Side-chain swaps in a minibinder against a Streptomyces DUF6881 protein

Our target is a DUF6881 domain-containing protein from Streptomyces, with this sequence: MERAKFVEYWKVDWLHDFQNEPTRFYSEIGHDGYEVRKIQHYRDGRRLKADEFHESAEIGLSEIPVGAIEDVASQPDFAACLINREEFEQAWQSASWSTGVSGSPSKET

Our starting minibinder is this: MLILTVKFEPLPKEGQPESKLPVRFDVFDENGKLVETVLLKNISIMRVKASGGSIENINESEKEYVEKNIDKFLDRVEEILSRHFGVPVKAKVQ

The predicted pose of the binder on its target:
């Protein structure tokens, strides 16, 4: 008997003292185990997102399957849990693309 | 089917986020000639083993992660190489 996972949503908190690294990840995991969408929250309040068409040096989708959430949650510096789609979508709506800065200088008029 | 040999290593993260694991695969033909390099820049998995050791053990933890997950890495590398060469590719670890 086989049971397929179709879509999972992860919330992962990362405890560390880096100032410019993410402290929280949200991931939408497809049925093949790859990330489909990803969100990273930063200590300074930035919330970045990525999908297949919008990746950057700061945030991108895993190029291999991500494995079991239990492997992440078993580590002392990580807390990980499954969340539902609504929580993921709320985090997605509040996030910004990392690559939106090019072509617009910060000259105000 | 094209059979190629690969050698991998995690790359230094100079100027890269700690949340990423960049891995390079050097690809060799049957004569040992380097014919391609595949860079997987964005492995989003959390570093599973970094927390238990000192900072100087991080590269060994990343290498161990790649070795434990080598089948997933080879599947991806074979996909990229097959597209690049236009024929099915089987990759063997050196």
């Amino acid at each position: 008997m086989e049971r397929a996972k179709f879509v999972e949503y992860w919330k992962v908190d990362w405890l560390h003292d880096f100032q410019n690294e993410p402290t929280r990840f949200y991931s939408e995991i497809g049925h093949d185990g790859y990330e489909v969408r990803k969100i990273q929250h930063y200590r300074d309040g930035r919330r970045l997102k990525a999908d297949e068409f919008h990746e950057s040096a700061e945030i991108g989708l895993s190029e291999i399957p991500v494995g079991a959430i239990e492997d992440v949650a078993s580590q002392p510096d990580f807390a990980a849990c499954l969340i539902n789609r609504e929580e993921f979508e709320q985090a997605w709506q509040s996030a910004s693309w990392s690559t939106g800065v090019s072509g617009s200088p910060s000259k105000e008029t | 089917m094209l059979i190629l040999t690969v050698k991998f290593e995690p790359l230094p993260k100079e100027g890269q986020p700690e949340s990423k694991l960049p891995v390079r695969f050097d690809v060799f033909d049957e004569n040992g000639k380097l014919v391609e390099t595949v860079l997987l820049k964005n492995i989003s998995i959390m570093r599973v083993k970094a927390s238990g050791g000192s900072i100087e053990n991080i590269n060994e933890s990343e290498k161990e992660y790649v070795e434990k997950n080598i089948d997933k890495f080879l599947d991806r590398v074979e996909e990229i190489l097959s597209r690049h060469f236009g024929v099915p590719v089987k990759a063997k670890v050196q």

Every structure and binding effect I describe is inferred by computation rather than observed.

The first candidate makes two swaps in a binder loop, E18L and K20P. E18 rests against target F18 and E21, while K20 hydrogen-bonds to the backbone of target S56 and A57. My prediction is that the pair greatly weakens binding. No reliable bound structure emerges. Proline cannot make lysine's hydrogen bonds and may distort the loop, but this candidate alone cannot separate the two swaps.

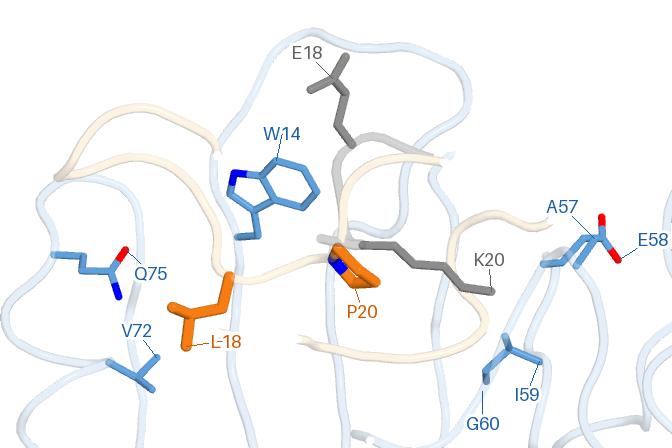
K20P and E18L near target W14, A57, E58 and I59, with old side chains gray, new ones orange and target residues blue. The close-ups each come from a single predicted structure, whose polar contacts are dashed; a bond that most other predictions lack is treated as absent in the text.

Back on the starting design, we try S44R, at a loop serine that just brushes target E35, K38 and S62. Following this swap, the binder is expected to bind far less tightly. Its placement becomes uncertain, perhaps because arginine is too long for the site and brings positive charge toward target K38.

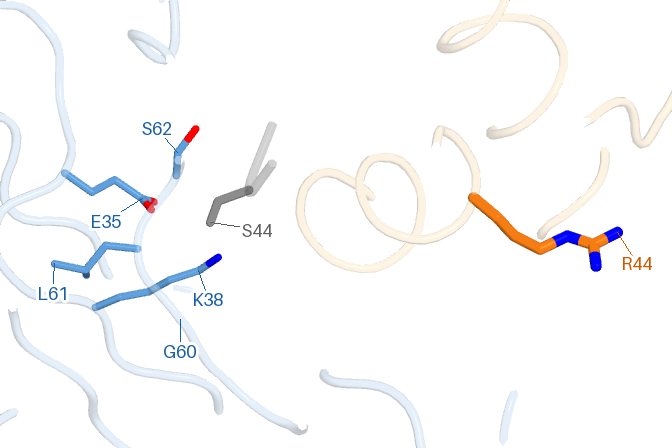
S44R laid onto the earlier design's pose, near target E35, K38 and S62.

Next come S19W and V48S. The binder's loop residue S19 lies against target P22 and F25, and V48, in its first helix, has no lasting target contact. When it comes to this pair, predicted binding gets much worse. There is no dependable complex to inspect. Tryptophan may crowd the site, or serine may destabilize the helix.

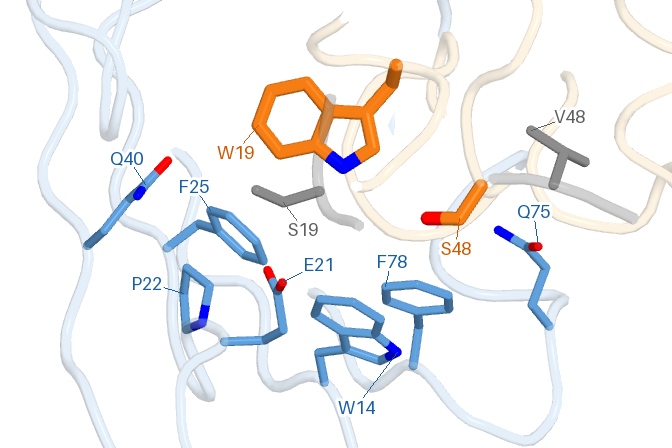
S19W and V48S laid onto the earlier design's pose, near target P22, F25 and F78.

Now take E18L alone, replacing the loop glutamate beside target F18 and E21. My guess from the modelling is that it strengthens binding. Leucine keeps both contacts and the backbone hydrogen bond to E21, though binder L40 and Y65 lose touch with the target. It probably helps by removing a negative charge next to E21 and giving F18 a hydrophobic partner. This becomes the best design so far, and it points to K20P as the first candidate's problem.

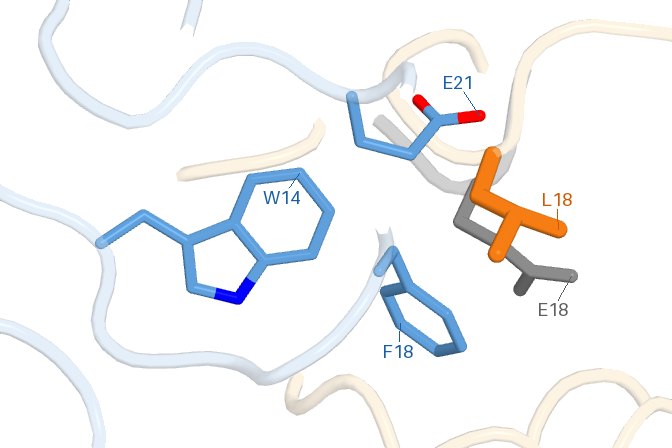
E18L beside target W14, F18 and E21.

On that design we try L18M with K49Y. L18 touches target F18 and E21, and K49, in the binder's first helix, grazes target D77. With both swaps, the binder is predicted to hold the target far less tightly. Methionine keeps leucine's contacts and tyrosine meets target V72, but the binder shifts. Despite some new contacts, hydrogen bonds from binder K20 to target A57 and from binder S44 to target E35 disappear. That rearrangement may be the cost, and either swap could cause it.

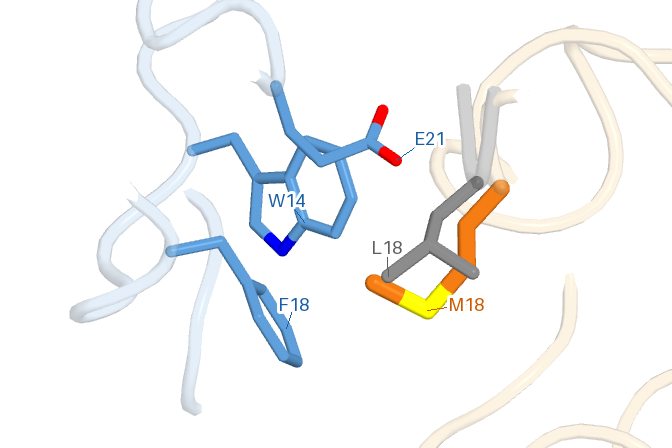
L18M beside target W14, F18 and E21.

S44R returns, now on the E18L design, where the serine hydrogen-bonds to target E35 and K38. Here, modelled binding gets much worse. The binder finds no convincing position. A small hydroxyl can bridge an acid and a lysine, which a long, positive arginine probably cannot.

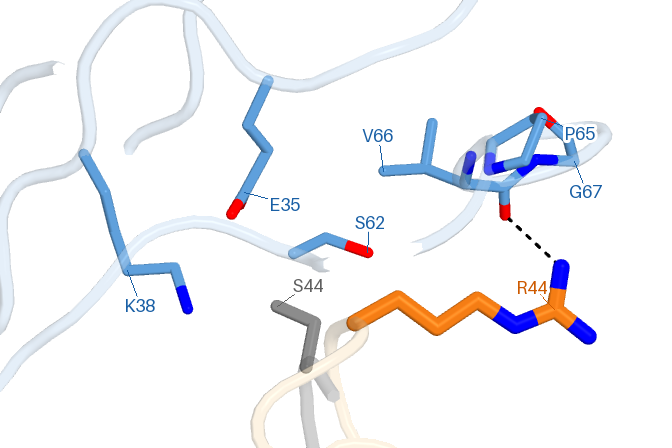
S44R with target E35, K38, S62 and P65.

Next door is I43L, at a loop isoleucine lying against target E63 and I64. I expect this swap to weaken binding sharply. The complex is too uncertain to show why. Leucine is the same size but branches farther from the backbone, so isoleucine's shape may be what holds this loop in place.

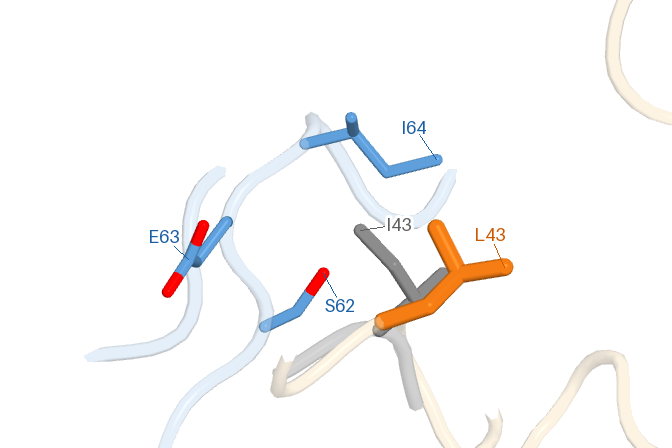
I43L beside target S62, E63 and I64.

In the binder's first helix, we pair I45S with R47Y. I45 has no consistent target contact, while R47 leans on target V72. Following these swaps, the binder is computed to bind much less tightly. No trustworthy arrangement appears. Losing a hydrophobic side chain could matter, as could trading a flexible arginine for a rigid ring.

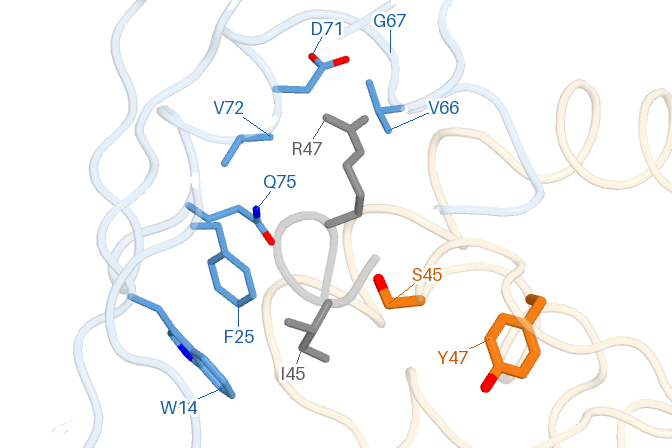
I45S and R47Y laid onto the earlier design's pose, near target W14, F25, V66 and V72.

E62L changes a glutamate in the binder's second helix that makes no regular contact with the target. When it comes to this swap, predicted binding gets much better. The leucine makes no regular contact either, but the binder repositions. Its L18 reaches target W14, its L40 regains target E63, and its N42 hydrogen-bonds to the backbone of target L61, while some other hydrogen bonds go. The effect looks indirect, perhaps through packing within the binder. The best design so far now carries E18L and E62L.

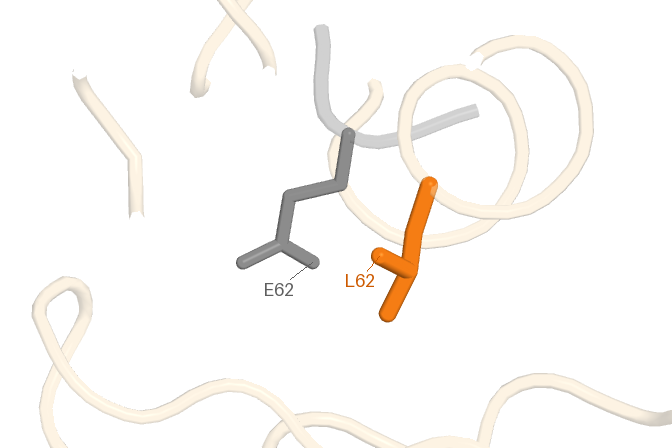
E62L, with no target residue close enough to draw.

Farther along that helix is R83K, where the arginine also has no stable target contact. My prediction is that binding stays about the same. Lysine keeps the charge and likewise finds no steady partner, so we retain arginine.

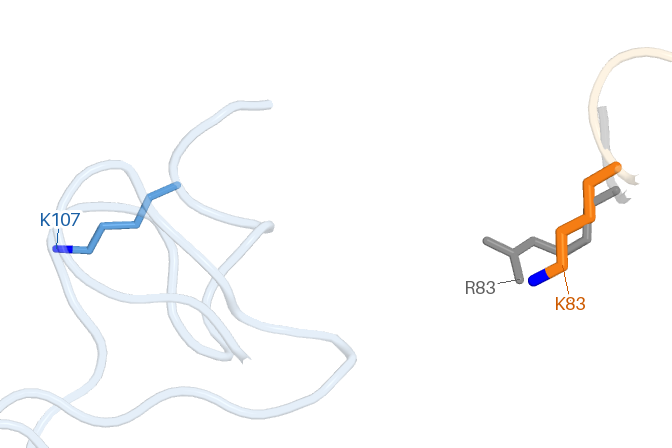
R83K with target K107.

The next candidate combines L40F, in the binder's third strand, with F73Y, in its second helix. L40 touches target E63, and F73 touches target I64. Following these swaps, the binder is expected to bind more tightly. Both new rings keep those partners. Binder N42 trades a hydrogen bond to target E63 for one to E55, while binder R47 and R76 lose contact with target V72 and E63, respectively. The larger side chains may adjust the fit, though this candidate cannot tell us which matters. Both are carried forward.

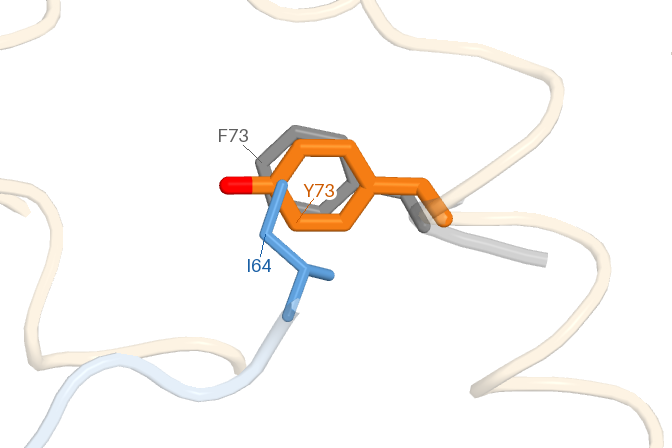
F73Y beside target I64.

Then comes K41R, at a loop lysine whose backbone hydrogen-bonds to target E63. With this swap, computed binding stays roughly where it was. Arginine makes the same bond, as we might expect of a backbone contact, and the best design so far keeps lysine.

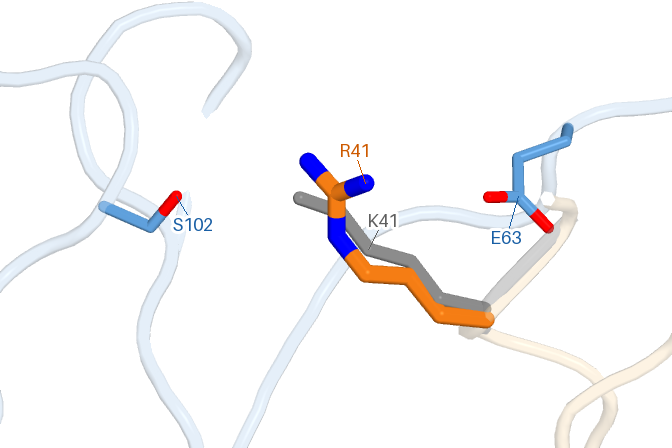
K41R with target E63 and S102.

We now try S44R on this design, where the serine only skims target F25. My guess from the modelling is that it weakens binding. This time the arginine can be placed, lying against F25 and close to the positive charge of target K38. Binder N42, I45 and M46 lose their packing against target L61, W14 and V12, respectively. Repulsion and crowding would fit all three arginine candidates, and serine stays.

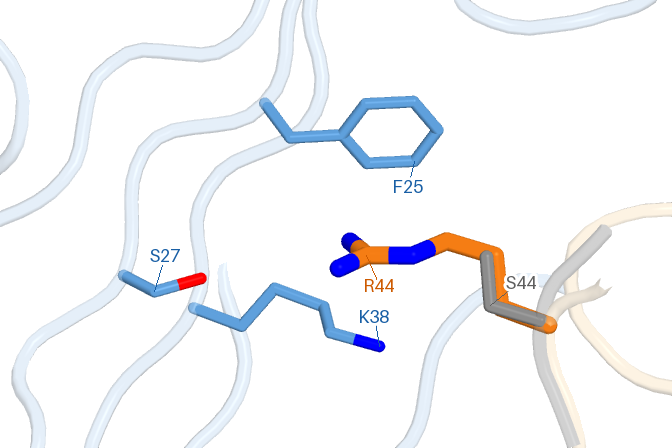
S44R with target F25, S27 and K38.

R83K gets another look, with the arginine still lacking a steady target partner. After the swap, the binder is predicted to bind about as tightly as the best design so far. Lysine again adds no contact, presumably because it sits outside the interface, and is not kept.

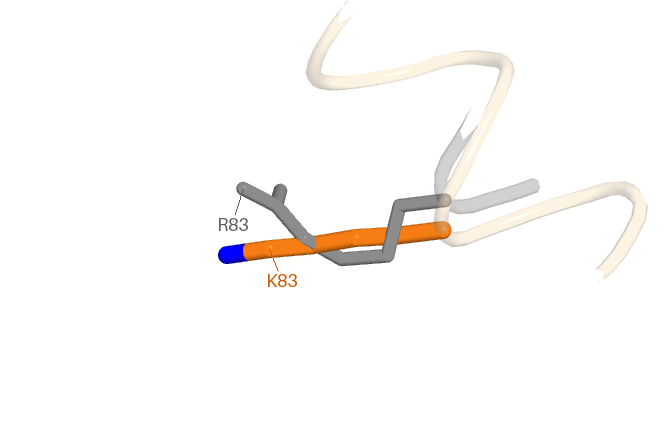
R83K, with no target residue near enough to show.

F40L restores leucine where phenylalanine rests on target E63, leaving binder Y73 in place. As for predicted binding, it hardly moves. Leucine touches E63 too, and binder R76 regains its contact there. This suggests that F73Y supplied most of the earlier pair's gain, although the contacts do not explain how its hydroxyl helps. We keep F40.

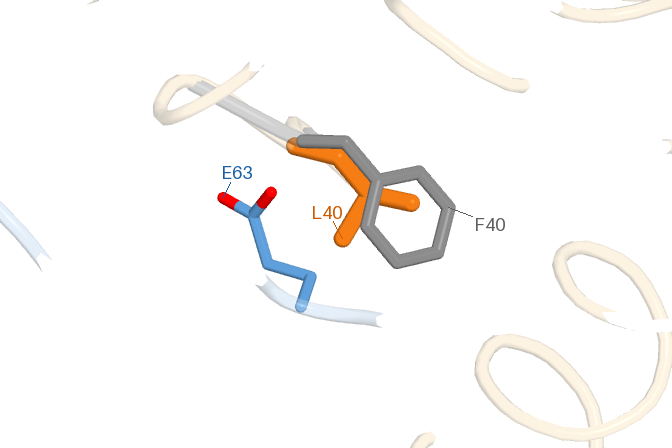
F40L beside target E63.

L18F changes the binder's loop leucine, which now lies against target W14, F18 and E21. I expect it to leave binding essentially unchanged. The ring keeps those contacts and the backbone hydrogen bond to E21, so leucine seems to provide enough hydrophobic surface already, and it stays.

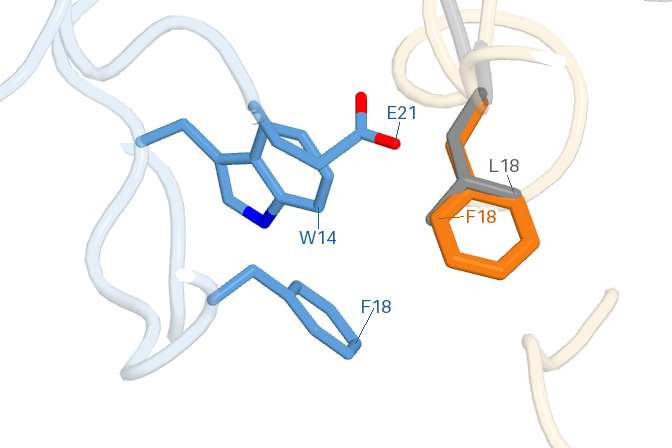
Binder swap L18F beside target W14, F18 and E21.

I45V shortens a side chain in the binder's first helix that now touches target W14. Following this swap, the binder is modelled to bind about as tightly as before. Valine still reaches W14, suggesting that isoleucine's extra carbon adds little. The swap is not carried forward.

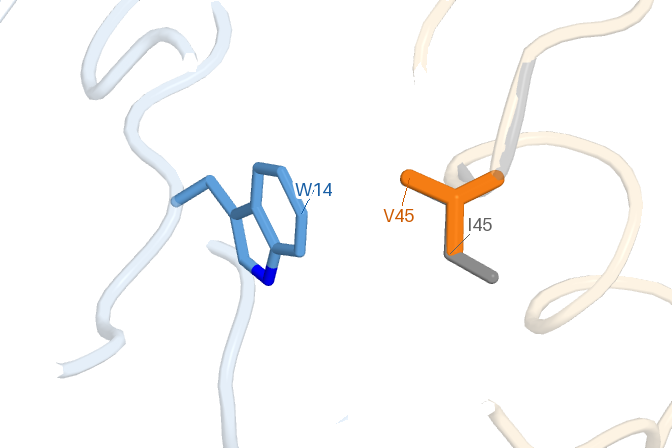
I45V beside target W14.

The best design overall carries E18L, L40F, E62L and F73Y. It is predicted to bind far better than the start, with a confidently modelled interface, and here is its sequence: MLILTVKFEPLPKEGQPLSKLPVRFDVFDENGKLVETVLFKNISIMRVKASGGSIENINESLKEYVEKNIDKYLDRVEEILSRHFGVPVKAKVQ

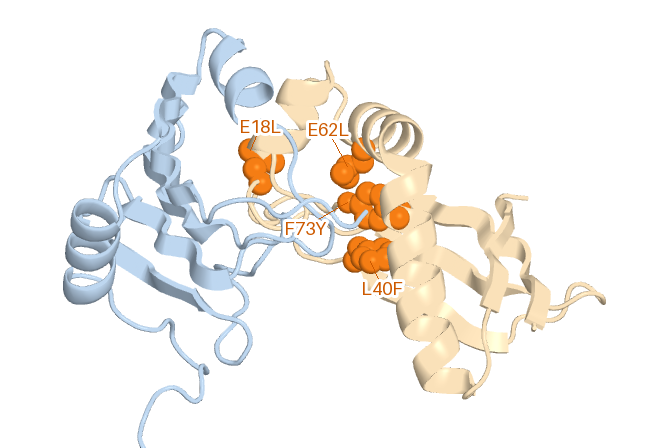
The whole final complex, with the target pale blue, the binder pale orange, and E18L, L40F, E62L and F73Y as orange spheres.

So what does this target want? The predictions favor hydrophobic side chains against its aromatic surface: leucine or phenylalanine at binder position 18, facing target W14 and F18, and isoleucine or valine at 45, also facing W14. Binder M46, never swapped, nestles among target V12, F25, V72 and F78. Tyrosine appears preferable at binder position 73, against target I64, while 40 accepts leucine or phenylalanine. Outside the final contacts, the predictions favor leucine at binder position 62 and isoleucine at 43, possibly for shaping the binder itself.

Polar contacts complete the modelled interface. Binder K20 hydrogen-bonds to the backbone of target S56, binder N42 bonds to target E55, L61 and E63, and binder K49 forms a salt bridge with target D77. Binder position 41 works through its backbone and takes lysine or arginine.

The clearest things to avoid in the binder are glutamate at 18, leucine at 43, and arginine at 44, near target K38. Proline at 20 is strongly suspect. S19W with V48S, L18M with K49Y, and I45S with R47Y are all predicted to be costly, but only as pairs, so none of those swaps can be blamed alone.